The target is an OmpR/PhoB-type domain-containing protein from unclassified Candidatus Peregrinibacteria, possibly just one domain of it: MIATHQATPKEFLIKNVRAASPPASRVEANTFTVECGHLKIDMLTRRFFVGSNFIFLRNKEFSLITYFVKNIGRVVSRTQILEEVWDRNIFCPTNTVDVHVSSLRRKIKKHLKHDLIKTVHCVGYIFEI

The starting design is a 63-residue helical minibinder: MSEKETEEIMETVYDYLEMALEAESSKEAEEYLKMAEEIAKNLDEEDKETFYYLFEKIKKYRQ

Folding the sequences together gives this model.
Amino acid sequence: MIATHQATPKEFLIKNVRAASPPASRVEANTFTVECGHLKIDMLTRRFFVGSNFIFLRNKEFSLITYFVKNIGRVVSRTQILEEVWDRNIFCPTNTVDVHVSSLRRKIKKHLKHDLIKTVHCVGYIFEI
Amino acid sequence: MSEKETEEIMETVYDYLEMALEAESSKEAEEYLKMAEEIAKNLDEEDKETFYYLFEKIKKYRQ
């Protein structure tokens, strides 16, 4: 795996580029960027940053953090995560959610002092800044 | 062990854990779990704790 930090133009610095930006064709040559606290998500290139650090994510890890940000502050069950992130592959055991959350949580934690993804015992997970 | 080496090991460990979940038989799953555990020997204590938490859950699932 070869992951290189790619400095993206100023779009990564603007949290509401998606919300207030013109149609993708105008801004796009660059990115659709979502910012959430110290996190930056480039939806076009599927790149993830914590602060200024590029963090390599696997496909499911990227989809997972995107889902968590979309549901910030709301408890989501393992079944909901499986349905939405694994896209109707409901025959996968929910344990696969725990494996991917563990990997994602570990990658974020190495760059922040805070655990942004918290386990809600017997229910699921909650993402909080 | 360098941070880059640790990240590579953890990626491999997570791969084997997923393979154990996707395995067609309990015997095949046990082989992947064994591979993951062998590689996990090189992890620091914090990462080993994370590994064994998942390892035991998966092992119980595949019984």
């Amino acid at each position: 795996m070869i992951a290189t930090h790619q400095a993206t133009p100023k779009e990564f610095l603007i949290k509401n580029v998606r919300a207030a930006s013109p149609p993708a064709s105008r801004v796009e040559a660059n990115t659709f960027t979502v910012e959430c606290g110290h996190l930056k998500i480039d939806m076009l290139t599927r790149r993830f940053f914590v602060g200024s650090n590029f963090i390599f994510l696997r496909n499911k890890e990227f989809s997972l953090i995107t889902y968590f940000v979309k549901n910030i502050g709301r408890v989501v069950s393992r079944t909901q995560i499986l349905e939405e992130v694994w896209d109707r592959n409901i025959f996968c055991p929910t344990n696969t959610v725990d494996v991917h959350v563990s990997s994602l949580r570990r990658k974020i934690k190495k760059h922040l002092k805070h655990d942004l993804i918290k386990t809600v015992h017997c229910v699921g997970y909650i993402f909080e800044i | 062990m360098s941070e880059k080496e640790t990240e590579e090991i953890m990626e491999t460990v997570y791969d084997y854990l997923e393979m154990a979940l996707e395995a067609e038989s309990s015997k095949e799953a046990e082989e992947y779990l064994k591979m993951a555990e062998e590689i996990a020997k090189n992890l620091d204590e914090e990462d080993k704790e994370t590994f064994y938490y998942l390892f035991e859950k998966i092992k119980k699932y595949r019984q």

The site is mostly helical. It runs from the target's loop residue P93 through N95, T96, D98, V99, H100, S102 and S103 to a basic patch of R106, K107, K109 and K110, followed by H111. Alongside lie F56, R58 and E61. The binder meets this surface with helices 1 and 3. All structures and effects on binding here are a model's predictions, and none has been measured.

The starting design is the first working design, and the opening candidate makes two replacements in its helix 1, E3D and E18R. E3 grazes the target's K110, while E18 hydrogen-bonds to T96 and rests against H100. The pair ranks far worse, and the model cannot place the binder reliably. An arginine at 18 might be repelled by the target's nearby R58, but its effect cannot be separated from that of E3D.

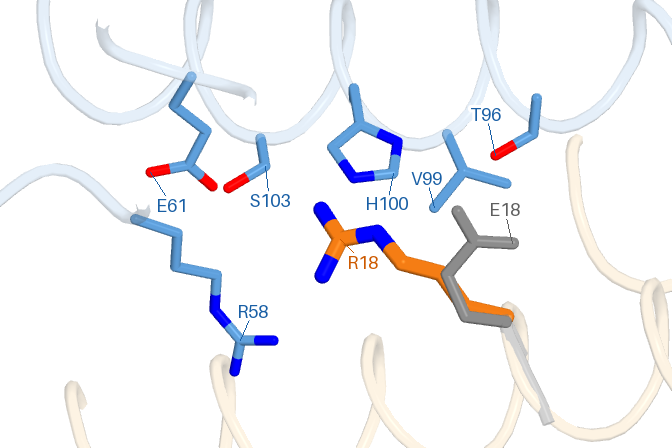
E18R near the target's R58, T96 and H100, with the old side chain in gray, the new one in orange and target residues in blue. The close-ups each come from a single predicted structure, whose polar contacts are dashed; the discussion ignores those that don't recur across predictions.

M10F replaces a helix 1 methionine that lies against the target's R106. The predicted loss is large, with no dependable binding arrangement left. A rigid ring probably cannot fit where the flexible methionine does.

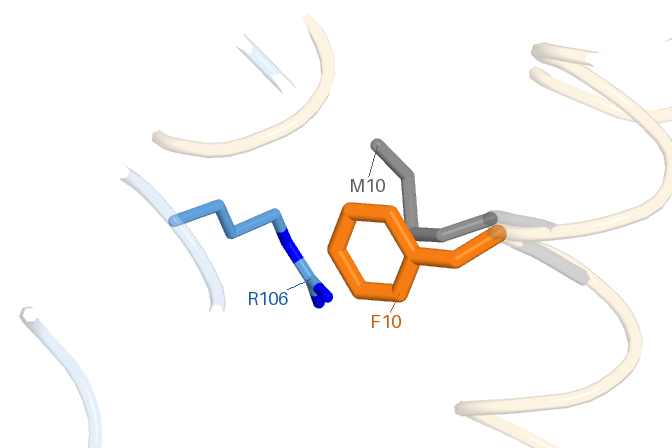
M10F beside the target's R106.

Next, E11D is paired with E46Q. In helix 1, E11 forms salt bridges with the target's R58 and K107 and a backbone hydrogen bond with R58, but also sits near the like-charged E61. E46, in helix 3, just reaches K109. This candidate comes out far behind in the prediction, and its placement is uncertain. Either the shortened acid or the lost charge could be responsible.

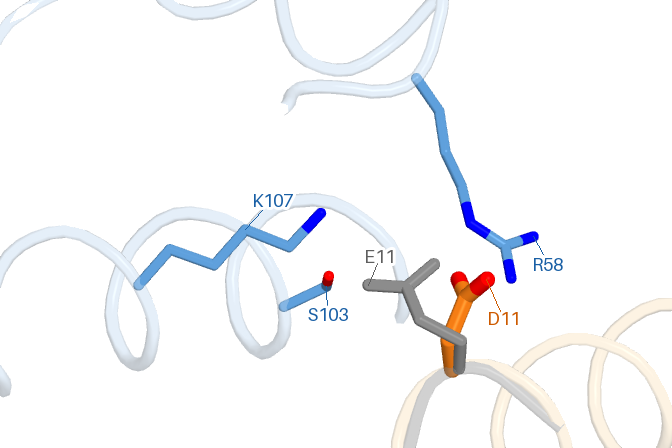
E11D with the target's R58, S103 and K107.

E56N changes a helix 3 residue that has no lasting contact with the target. It ranks worse. N56 makes no steady contact either, yet the binder docks differently, which the contacts at this position do not explain.

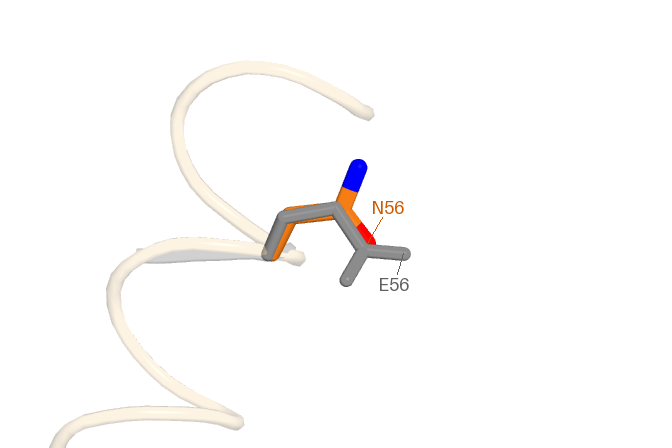
E56N, with no target residue near enough to draw.

Another candidate combines D15Q with E46Q. The binder's D15, in helix 1, forms a salt bridge with the target's R58, and E46 lies at the edge of K109. The combination is predicted to impair binding severely, leaving no well-defined complex. Both replacements remove negative charge facing a basic residue, which plausibly weakens the attraction. E46Q is common to this candidate and the earlier pair, making it a suspect, though it is not isolated.

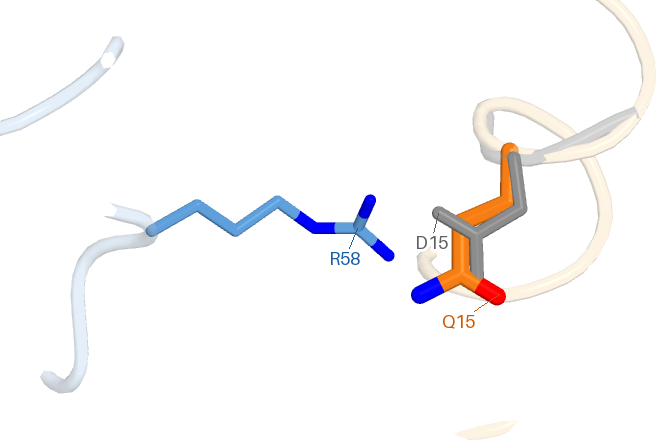
D15Q next to the target's R58.

Y61L alters the far end of helix 3, where the tyrosine leans on the target's P93. The ranking is essentially unchanged, and Y61 stays. Leucine covers P93 too, suggesting that this contact needs nonpolar surface more than a ring or hydroxyl.

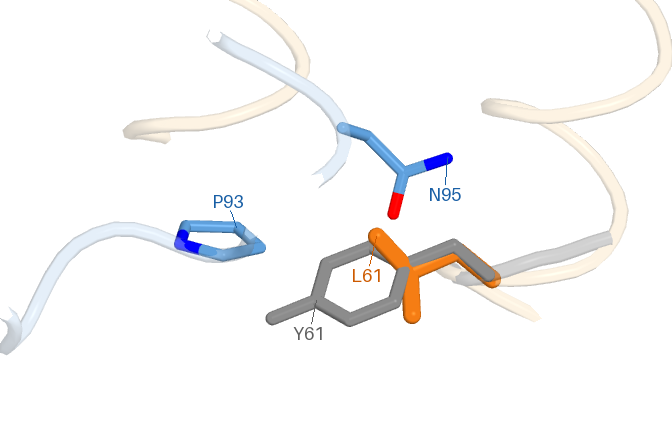
Y61L with the target's P93 and N95.

Y14R and L21N both fall in helix 1. Y14 lies over the target's S102 and S103 and hydrogen-bonds to the side chain and backbone of S102, while L21 nestles against P93, N95 and T96. The candidate ranks about level and is not adopted. The binder, however, takes up a different position, in which neither new residue keeps a steady contact. The tie therefore does not show that Y14 and L21 are dispensable at the original site.

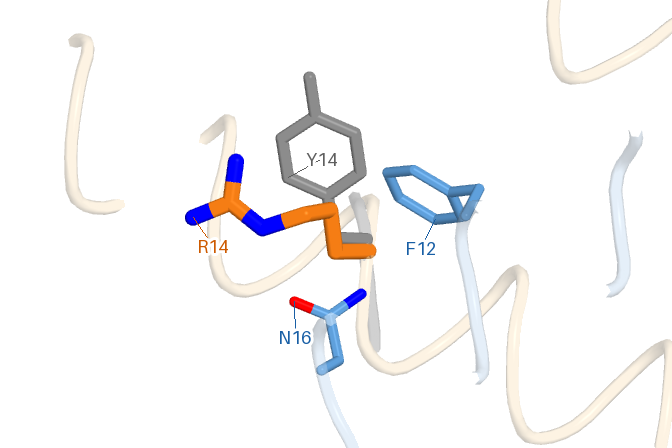
Y14R with the target's F12 and N16.

E11D now comes alone, shortening the glutamate that bridges the target's R58 and K107. The predicted gain is large, and this becomes the working design. D11 keeps both salt bridges and packs against R58, although the backbone hydrogen bond is gone and E61 remains close. Elsewhere, the binder's E18 gains a salt bridge to R58 and contact with V99, and D47 packs against R106. Y14 loses its bond to the S102 backbone, E18 its bond to T96, and L54 its contact with D98. The shorter acid seems to let helix 1 settle better against R58. The result also points to E46Q, alone or in combination, as the trouble in their earlier pairing.

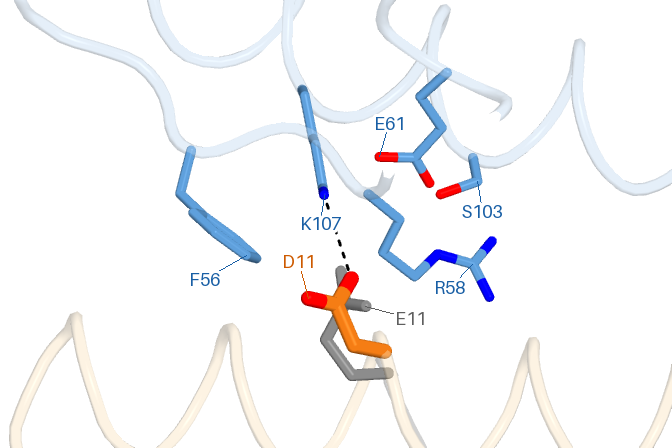
E11D among the target's F56, R58, E61 and K107.

On that background come E18D and K57S. E18 now pairs with the target's R58, hydrogen-bonds to H100 and lies against V99 and H100. K57, in helix 3, forms a salt bridge with D98. The candidate ranks better, and both replacements enter the working design. D18 keeps the salt bridge and hydrogen bond while giving up the packing. S57 trades the D98 bridge for hydrogen bonds with N95, including through backbone, and the binder's L54 gains packing on D98 and V99. Shorter side chains may allow a closer approach, but neither replacement can be credited separately.

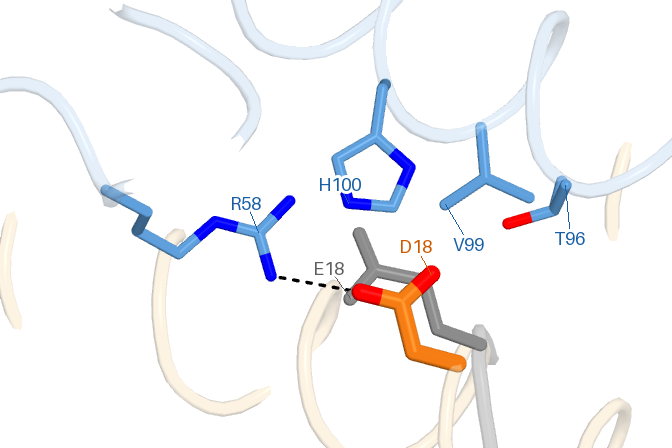
E18D with the target's R58, T96, V99 and H100.

E3R and T6L sit near the start of helix 1, where E3 now hydrogen-bonds to the target's H111 and T6 brushes R106. The prediction shows no real change, so neither is kept. R3 only skims K110 and H111, L6 still just reaches R106, and the binder's Y14 loses its hydrogen bond to S102. This end of the helix appears peripheral enough to tolerate even a charge reversal.

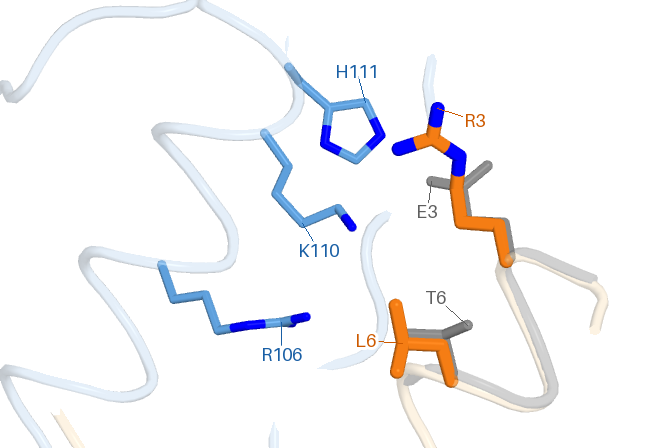
E3R and T6L near the target's R106, K110 and H111.

M10E and D11T change neighbors in helix 1. M10 rests on the target's R106, while D11 lies against R58 and pairs with K107. The candidate is predicted to impair binding greatly, and no reliable placement emerges. An acid at 10 might seem to suit R106, but it removes nonpolar packing, while threonine removes the charge facing K107. Either loss could account for the result.

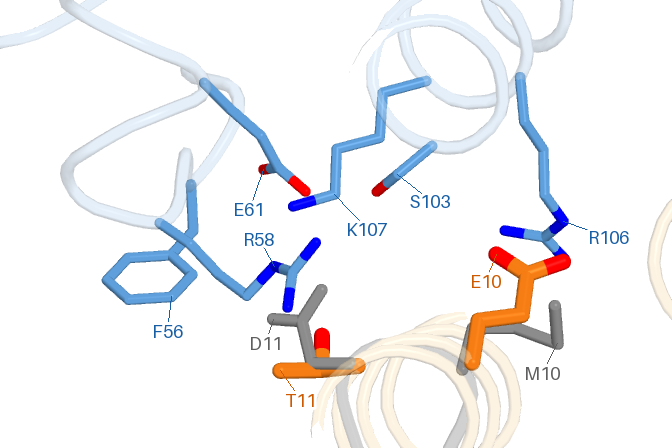
M10E and D11T with the target's R58, R106 and K107.

F55Y and R62V affect helix 3 residues with no persistent target contact. The candidate draws level in the prediction and is set aside. Neither new side chain engages the target, which probably explains the indifference.

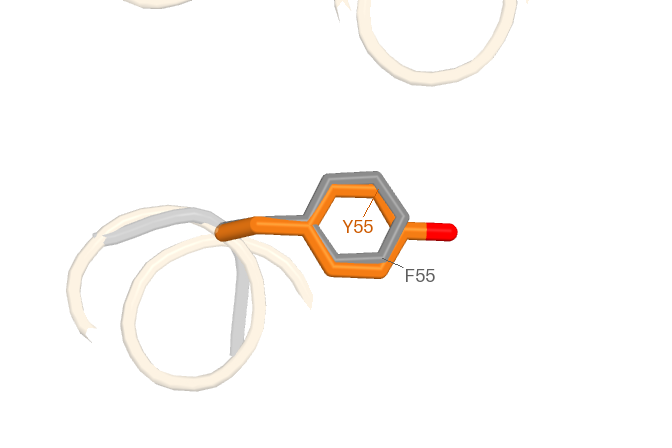
F55Y, with no target residue in drawing range.

T6I puts a larger, nonpolar branched residue where threonine lightly touches the target's R106. The ranking holds steady, and T6 remains. I6 makes the same marginal contact, and the binder's Y14 again loses its hydrogen bond to S102. Added nonpolar bulk here seems to find little to pack against.

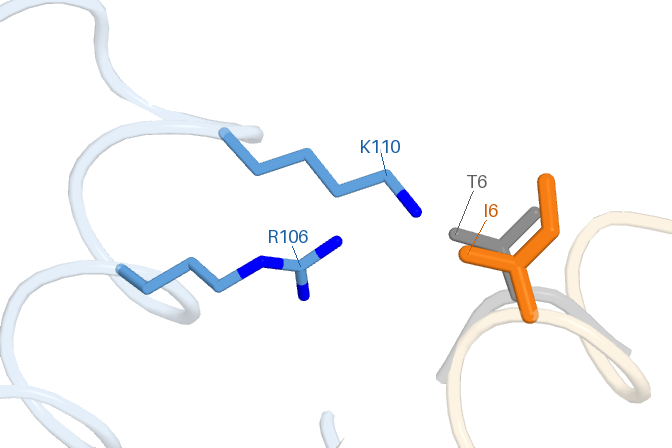
T6I near the target's R106 and K110.

K4I, in helix 1, is tried with E24R, in the loop after that helix. Neither original residue holds a contact with the target. There is no clear predicted gain or loss, and the working design stands. Both new residues also stay clear of the target, so their altered charges apparently matter little.

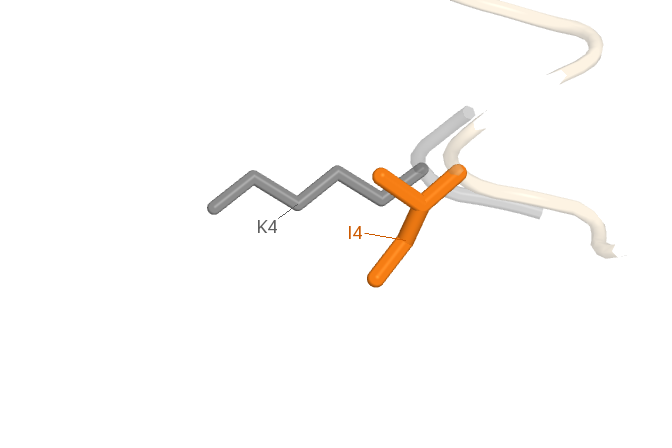
K4I, with no target residue close enough to show.

T6I returns with I58T. T6 skirts the target's R106, and the binder's I58, in helix 3, lightly touches N95 and V99. The pair ranks far worse. I6 still grazes R106, while T58 retains only the slight contact with N95. Since T6I alone is neutral, I58T is the likely cause. The lost touch on V99 seems small for such a drop, so isoleucine may also support the binder's own helix packing.

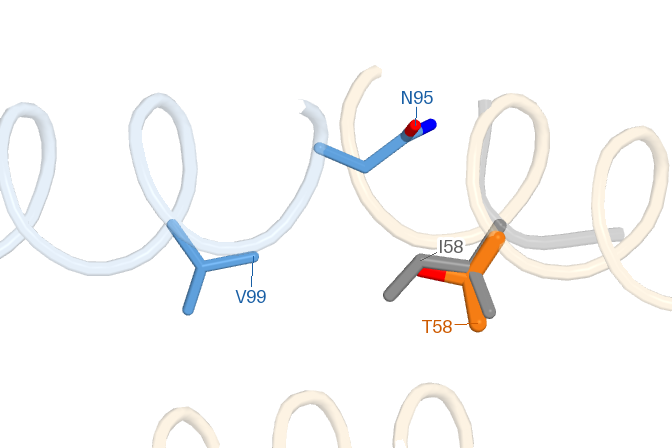
I58T beside the target's N95 and V99.

K4I is then tried by itself, at a position with no steady target contact. It comes out even in the prediction and is not retained. I4 makes no lasting contact either, consistent with a position outside the interface.

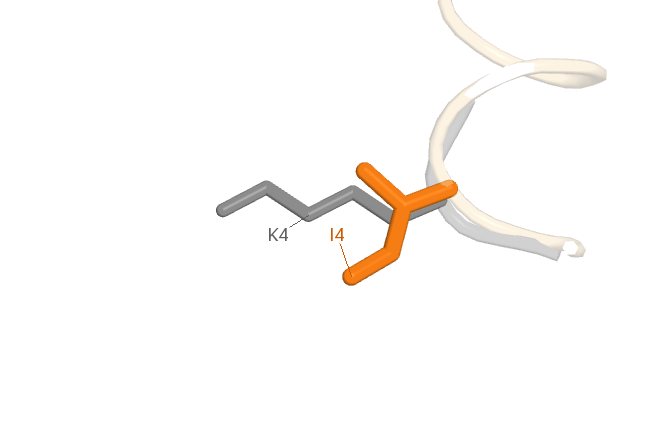
K4I, without any target residue close by.

The best design overall carries E11D, E18D and K57S, ranks far better than the start and has a confidently predicted interface. Its sequence is: MSEKETEEIMDTVYDYLDMALEAESSKEAEEYLKMAEEIAKNLDEEDKETFYYLFESIKKYRQ

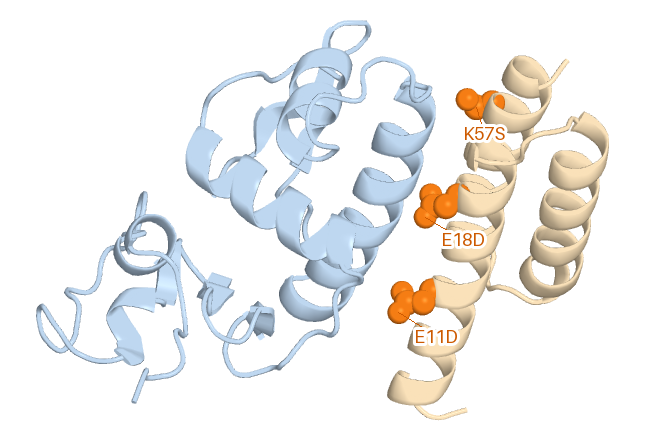
The whole final complex, with the target in pale blue, the binder in pale orange and the side chains changed by E11D, E18D and K57S as orange spheres.

For this target, the predictions favor acidic side chains facing its basic residues. On the binder, D15 and D18 pair with the target's R58, D11 with K107, E7 with R106 and K110, D47 with R106, and E46 with K109. Length matters as well as charge. Aspartate is clearly preferred to glutamate at 11, while aspartate at 18 and a small hydrogen-bonding serine at 57, facing the target's N95, are favored as a pair.

Among these charges, the modelled interface relies on well-fitted packing. The binder's flexible M10 lies on the target's R106, Y14 covers V99, S102 and S103, and L17 and L54 meet V99. L21 and Y61 cover P93, with leucine serving about as well at 61, and position 58 appears to need a nonpolar residue such as isoleucine.

The predictions argue against phenylalanine at binder position 10, threonine at 58 and asparagine at 56. They also discourage removing the acids at 11, 15, 18 or 46, although that evidence comes from paired replacements. Changing 14 and 21 together moves the binder without a predicted gain, and the replacements tried at 4, 6, 24, 55 and 62, along with arginine at 3, offer no predicted advantage.